Substitution review: an antibody Fv against a T9SS type A sorting domain-containing protein

The target is a T9SS type A sorting domain-containing protein from a Bacteroidota bacterium, and the sequence used here may be only one domain of it. Domains of this family typically mark proteins for export through the type IX secretion system. The binder is an antibody Fv, a VH paired with a VL. Structures and outcomes alike are computed: every verdict below reflects a predicted interface, not a measured affinity, and whether any of these designs binds is unknown. Numbering runs sequentially along each chain as shown.

Target sequence: MYSIIDPEKTYDNANICLSQGILYRTQNNQISNSGFLIFPNPAYDNLHINFEIEDDQRATLLIQNGIGQVVQEEILMGSVKERIFNIQNLSNGVYTVKMRLNNEIIHQEKLVILR

Starting design: VH: DVQLQESGPSLVKPSQTLSLTCSVTGDSINYDYWSWIRKFPGNRLEYMGYVSESGITQYNPSLKSRISITRDTSKNQYYLDLNSVTTEDTATYYCANYSGDYWGQGTLVTVSA VL: DIVLTQSPATLSVTPGNSVSLSCRASQSIKKDLHWYQQKSHESPRLLIKFATKLHSGIPSRFSGSGSGTDFTLSINSVETEDFGMYFCQQIYEELQTFGGGTKLEIK

The site is a mostly stranded surface with mixed chemistry. Target strands supply R58, T60, V71, Q72, E73, E74, I75, M77 and R100, while loops supply D55, D56, Q57, V70, S79, V80 and N103. Acidic, basic and greasy patches therefore lie close together. In the starting design, VH covers the R58, E73, I75 and R100 side. There D32 forms a salt bridge with target R58, Y33 and S52 hydrogen-bond to E73, Y50 and Y98 pack on I75, and E53 pairs with R100. VL covers the other side, with K30 and D32 at S79, F50 against D56 and M77, and I91 on M77. The starting design is the first incumbent, and each variant is compared with the incumbent of its moment.

The first variant carries D32E in CDR-H1 and Y98A in CDR-H3, both in VH. The pair is predicted to be severely damaging, so the incumbent stays. Before the change, D32 pairs with target R58 and Y98 packs on R58 and I75. Afterwards the model settles on no dependable placement, so no new contacts can be read. Since D32E keeps the negative charge, the loss of the aromatic ring at 98 is the likelier cause, though the pair does not separate the two.

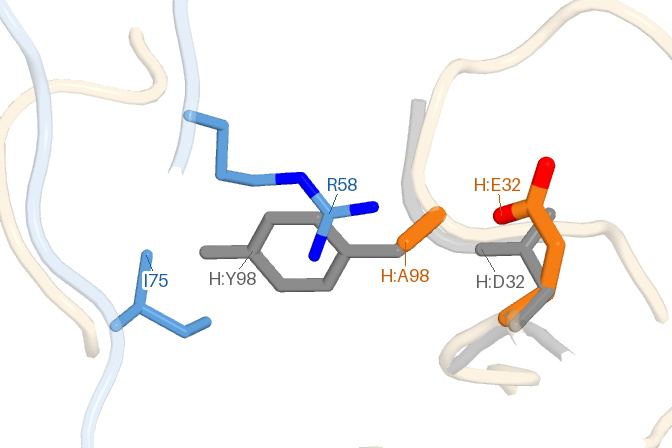
VH Y98A and D32E laid onto the incumbent's pose, with old side chains gray, new ones orange and the target's R58 and I75 blue. Each close-up shows one of several predicted models, with close polar atoms joined by dashes; the text counts only contacts that most of the models share.

Two CDR-H2 substitutions come together in VH Y50N/E53L. This variant also scores far below the incumbent, which is retained. Y50 had packed on target I75, and E53 had formed a salt bridge with R100 while sitting near the like-charged E73. Again no trustworthy pose replaces these contacts. Asparagine offers little nonpolar surface to I75, which may contribute, but the two changes cannot be told apart.

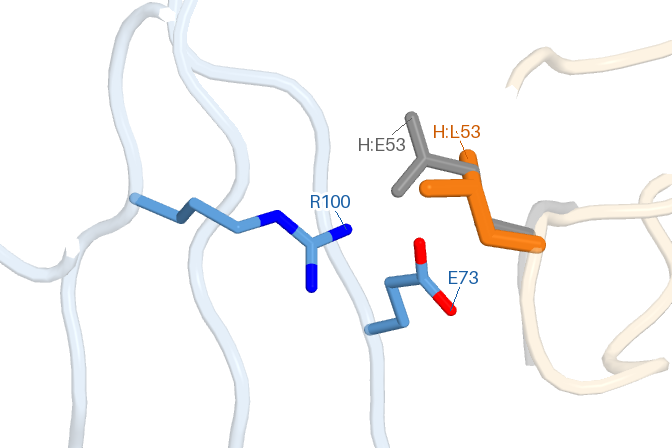
VH E53L laid onto the incumbent's pose, with the target's E73 and R100.

VH S99D, in CDR-H3, is a single substitution, and it is predicted to be advantageous; it becomes the incumbent. Serine 99 has no steady contact with the target, whereas aspartate forms a salt bridge with R58. The gain comes despite the loss of two packing contacts elsewhere, VH S52 on E73 and VL K53 on D56. Opposite charges meeting at R58 are the probable reason.

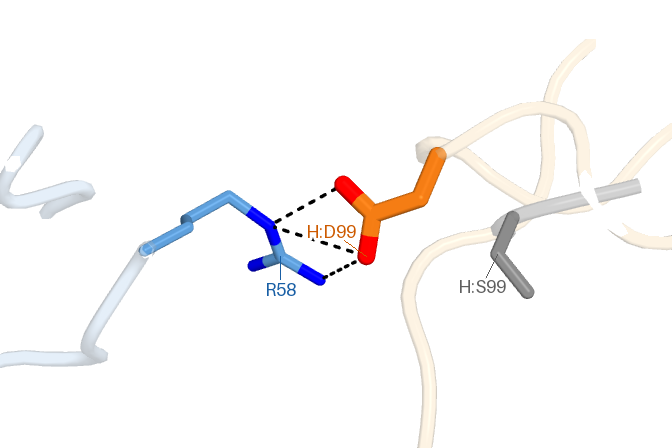
VH S99D beside the target's R58.

In CDR-L3, VL Y92L is tolerated, scoring about level with the incumbent, and is not carried forward. Tyrosine 92 makes only marginal contact with target M77, S79 and V80, and leucine does the same. With so little contact at stake, a neutral result is unsurprising.

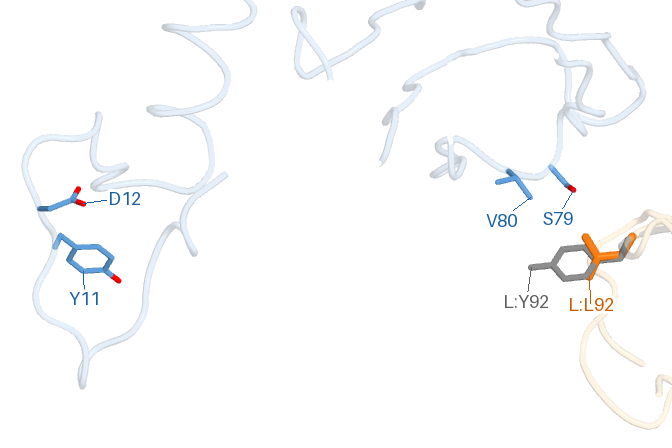
VL Y92L near the target's Y11, D12, S79 and V80.

VL K30R/D32P changes two CDR-L1 positions and is disfavored by the calculation, so the incumbent stands. Arginine 30 reproduces what lysine did, packing on target S79 and hydrogen-bonding to its backbone. At 32, however, the aspartate's hydrogen bond to S79 disappears, and proline leaves only a glancing contact. The lost polar contact is the likelier cause, though the substitutions were not tried separately.

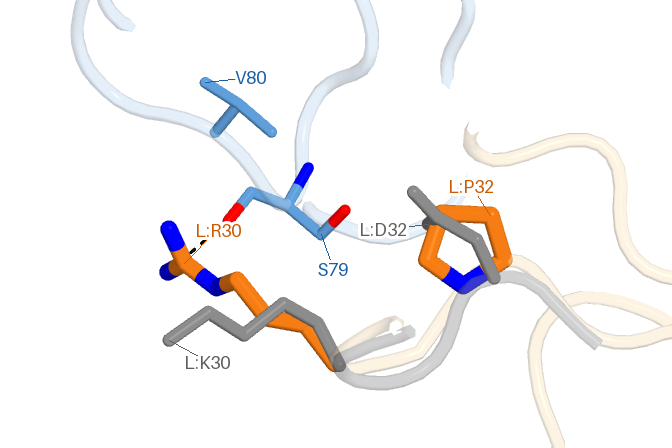
VL K30R and D32P near the target's S79 and V80, with the old binder laid onto the new pose.

The variant VH Y31N/E53R with VL K31N spans CDR-H1, CDR-H2 and CDR-L1. It scores about even with the incumbent, which is kept. VH Y31 loses a slight contact with target N103. VH E53 gives up its salt bridge with R100 and its backbone hydrogen bond to E73; arginine instead packs on R100, despite the like charge, and hydrogen-bonds to N103. VL N31 gains a hydrogen bond to the backbone of D55, where lysine had no steady contact. VL K53 regains packing on D56, while VL E94 loses packing on I75. Gains and losses may simply offset one another.

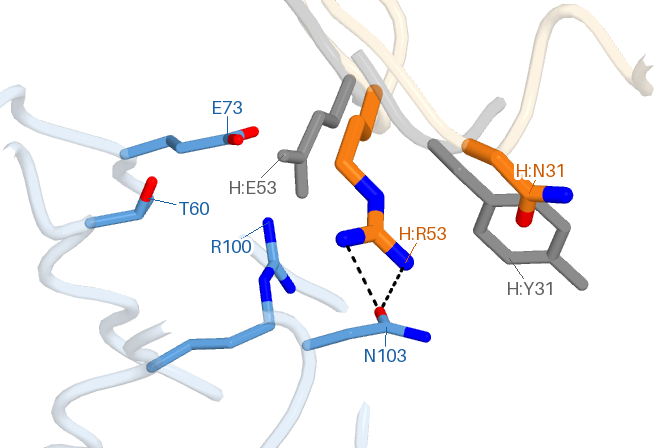
VH E53R and Y31N around the target's T60, E73, R100 and N103.

VH E53M/S54A with VL Y92A is predicted to be damaging, and the incumbent remains. Methionine 53 exchanges the salt bridge with target R100 for packing on T60 and R100. Alanine 54 still packs on V70 and keeps its backbone hydrogen bond to E73, but the serine side chain's own bond to E73 is gone. VL A92 loses the light contact that tyrosine had with M77, S79 and V80, perhaps because it is too small to reach them. VL K53 does regain packing on D56. The contacts do not show which substitution costs most.

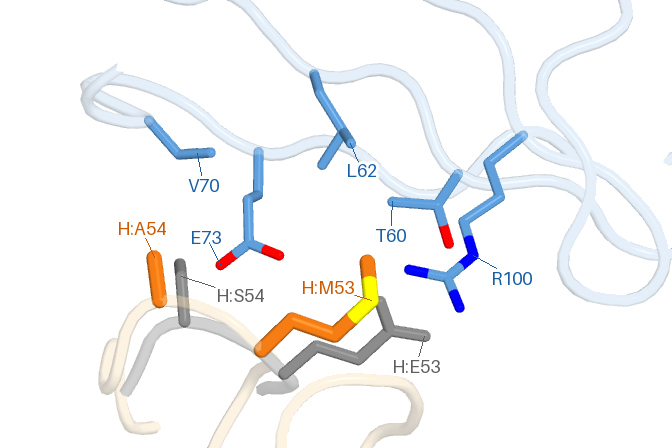
VH E53M and S54A near the target's T60, L62, V70, E73 and R100.

VH D99Y returns to CDR-H3 as a lone substitution and scores far below the incumbent, so aspartate stays. The salt bridge between D99 and target R58 is lost, and no reliable pose shows what tyrosine does instead. Removing the negative charge probably hurts, but it may not account for the whole drop, since an uncharged serine at this position still gave a readable interface.

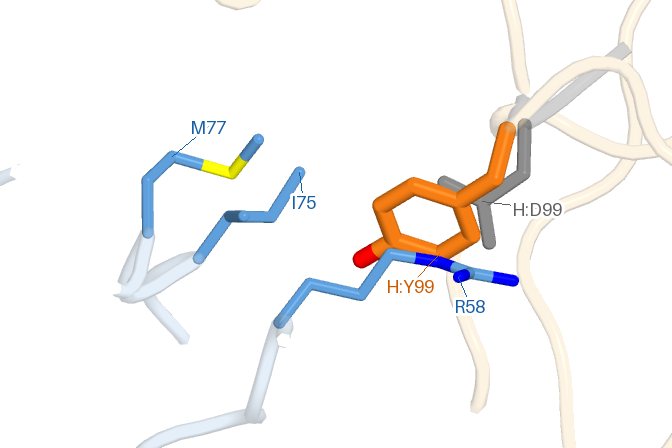
VH D99Y by the target's R58, I75 and M77.

With VH E53R/Y98F, the calculation disfavors the variant, and nothing is carried forward. Arginine 53 makes the contacts already described, packing on target R100 and hydrogen-bonding to N103. Phenylalanine 98 still packs on R58 and I75, as tyrosine did, yet the salt bridge between VH D32 and R58 drops out. That lost charge pairing plausibly explains the lower score; what removes it is not clear from the contacts.

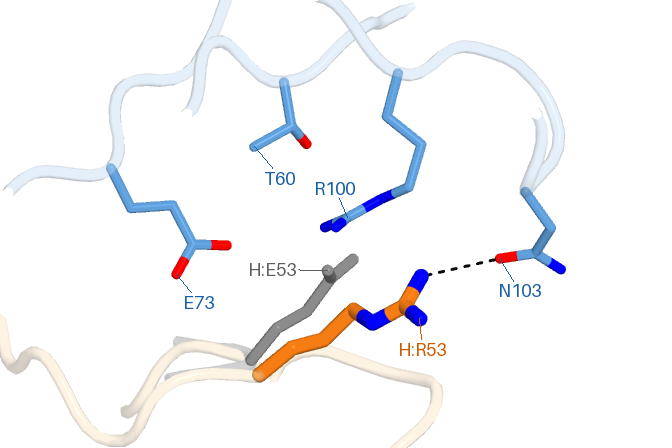
VH E53R near the target's T60, E73, R100 and N103.

VH E53F, combined with VL Y92H, is tolerated: the score is about the same, and the incumbent holds. Phenylalanine 53 loses the salt bridge with target R100 but packs on T60, E73 and R100. VL H92 keeps the same marginal contact with M77, S79 and V80 as tyrosine. Broad packing by the ring may compensate for the missing charge pair at 53.

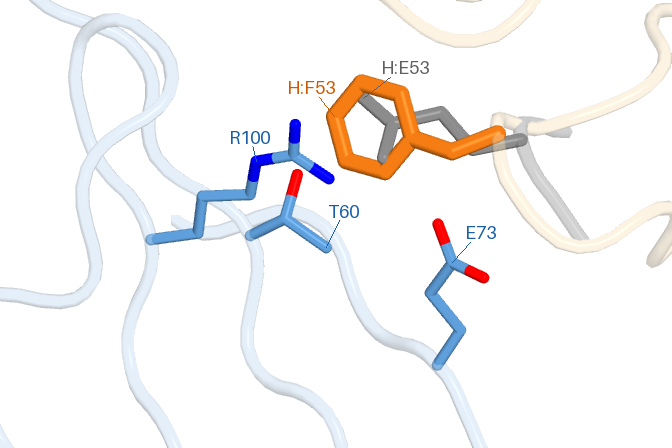
VH E53F against the target's T60, E73 and R100.

VH Y33F/E53R joins a CDR-H1 change to one in CDR-H2. The pair scores above the incumbent and replaces it. Phenylalanine 33 gives up tyrosine's hydrogen bond to target E73 but still packs on E73 and I75, and adds T60. Arginine 53 again packs on R100 and hydrogen-bonds to N103, and VH S52 regains packing on E73. Retained aromatic packing at 33 probably helps offset the lost hydrogen bond, but credit belongs to the pair.

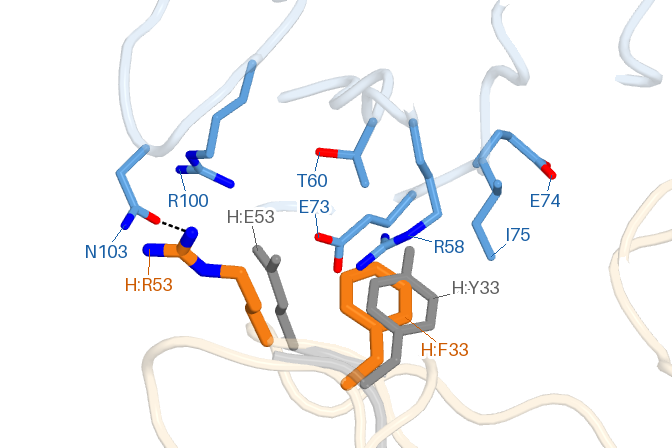
VH Y33F and E53R with the target's R58, T60, E73, E74, I75, R100 and N103.

VH Y31L/S52W with VL F50D touches three loops. It is predicted to be severely damaging, leaving the incumbent in place. VH Y31 had little contact, near target N103, whereas S52 both hydrogen-bonds to E73 and packs on it, and VL F50 packs on D56 and M77. No dependable pose survives. One likely contributor is VL F50D, which puts a negative charge where a hydrophobic ring had faced acidic D56, but the three changes cannot be ranked.

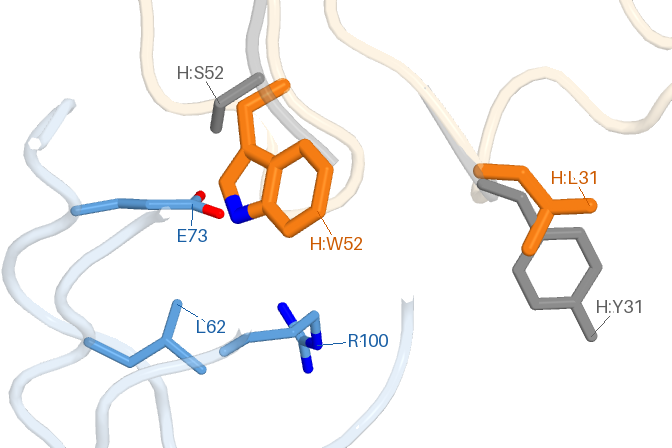
VH S52W and Y31L laid onto the incumbent's pose, with the target's L62, E73 and R100.

VH S54A, now tested alone, is tolerated. It scores level with the incumbent and is not adopted. Alanine keeps the packing on target V70 and the backbone hydrogen bond to E73, losing only the side chain's bond to E73. VH R53 gains a backbone hydrogen bond to E73, which may make up the difference.

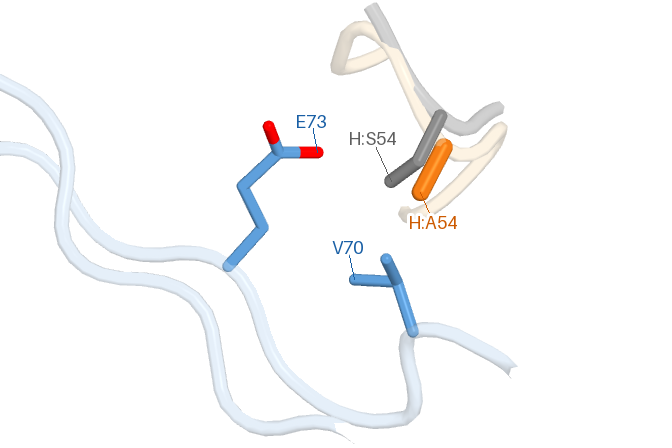
VH S54A beside the target's V70 and E73.

VH Y50S with VL I91V scores below the incumbent, which is unchanged. Serine 50 has no steady contact, so the packing of tyrosine on target I75 is lost. VL V91 still packs on M77, as isoleucine did. The lost aromatic surface at VH 50 is therefore the more probable cause, though the pair leaves some doubt.

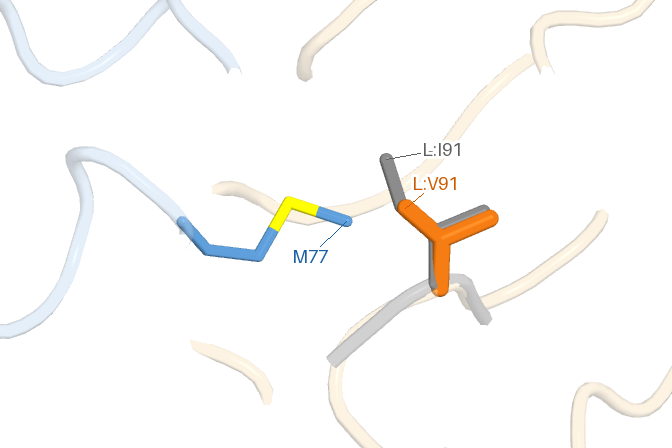
VL I91V next to the target's M77.

VH S54A with VL K31N/Y92L is favored by the calculation and becomes the incumbent. VH A54 keeps its packing on target V70 and its backbone hydrogen bond to E73. VL N31 forms a hydrogen bond to the backbone of D55, where lysine had no steady contact. VL L92 gives up tyrosine's packing on V80 for marginal contact with M77, S79 and V80. The new polar contact at D55 is a plausible source of the gain, but the three substitutions arrive together.

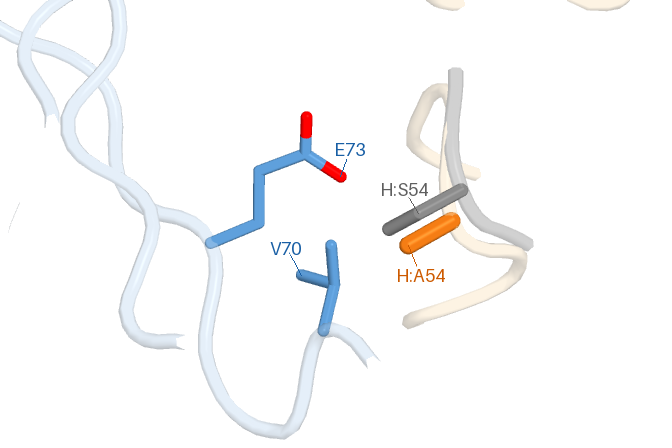
VH S54A by the target's V70 and E73.

This last variant is the overall best, and it is predicted to be far better than the starting design. It differs by VH Y33F, E53R, S54A and S99D, and by VL K31N and Y92L.

Final design: VH: DVQLQESGPSLVKPSQTLSLTCSVTGDSINYDFWSWIRKFPGNRLEYMGYVSRAGITQYNPSLKSRISITRDTSKNQYYLDLNSVTTEDTATYYCANYDGDYWGQGTLVTVSA VL: DIVLTQSPATLSVTPGNSVSLSCRASQSIKNDLHWYQQKSHESPRLLIKFATKLHSGIPSRFSGSGSGTDFTLSINSVETEDFGMYFCQQILEELQTFGGGTKLEIK

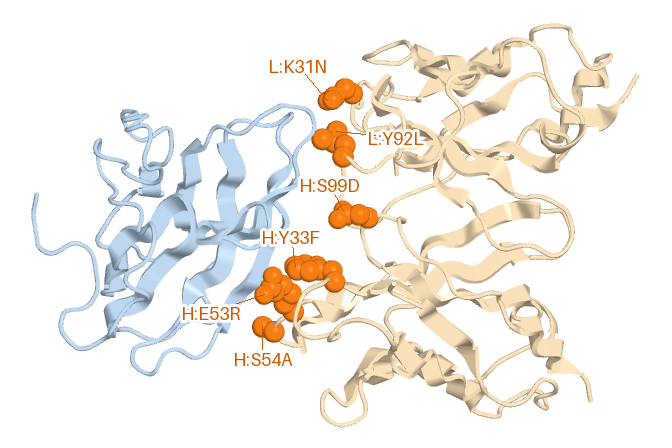
The whole final complex, target pale blue and binder pale orange, with the side chains that differ from the start shown as orange spheres.

What this target wants, as far as the predictions go, begins with negative charge facing its R58. VH D99 is the best-supported case, because serine and tyrosine were each compared with it alone and both score lower. VH D32 forms a second salt bridge there, and is worth keeping although glutamate was tried only in a losing pair.

Around target I75, the predictions favor aromatic side chains at VH 33, 50 and 98. Phenylalanine serves at 33. At 98, alanine and phenylalanine both appear only in losing pairs, so tyrosine is the safer choice. At 50, asparagine and serine also appear only in losing pairs, so small polar residues there look unwise.

Facing target E73, VH 52 favors a small polar residue, and a bulky tryptophan is a poor bet, though it was tested only alongside other changes. VH 54 accepts alanine. VH 53 is adaptable: arginine belongs to the final design and phenylalanine is tolerated in a pair, while leucine and methionine occur only in losing combinations.

On the VL side, the predictions favor a basic residue at 30 and aspartate at 32, both reaching S79, and asparagine at 31 for the backbone of D55. Position 50 wants a hydrophobic ring over M77, and an acid near D56 is best avoided. Isoleucine at 91 also covers M77. Position 92 tolerates leucine on its own, but alanine there appears only in a losing combination. The main things to avoid are stripping aromatic surface from I75 and removing the negative charge that faces R58.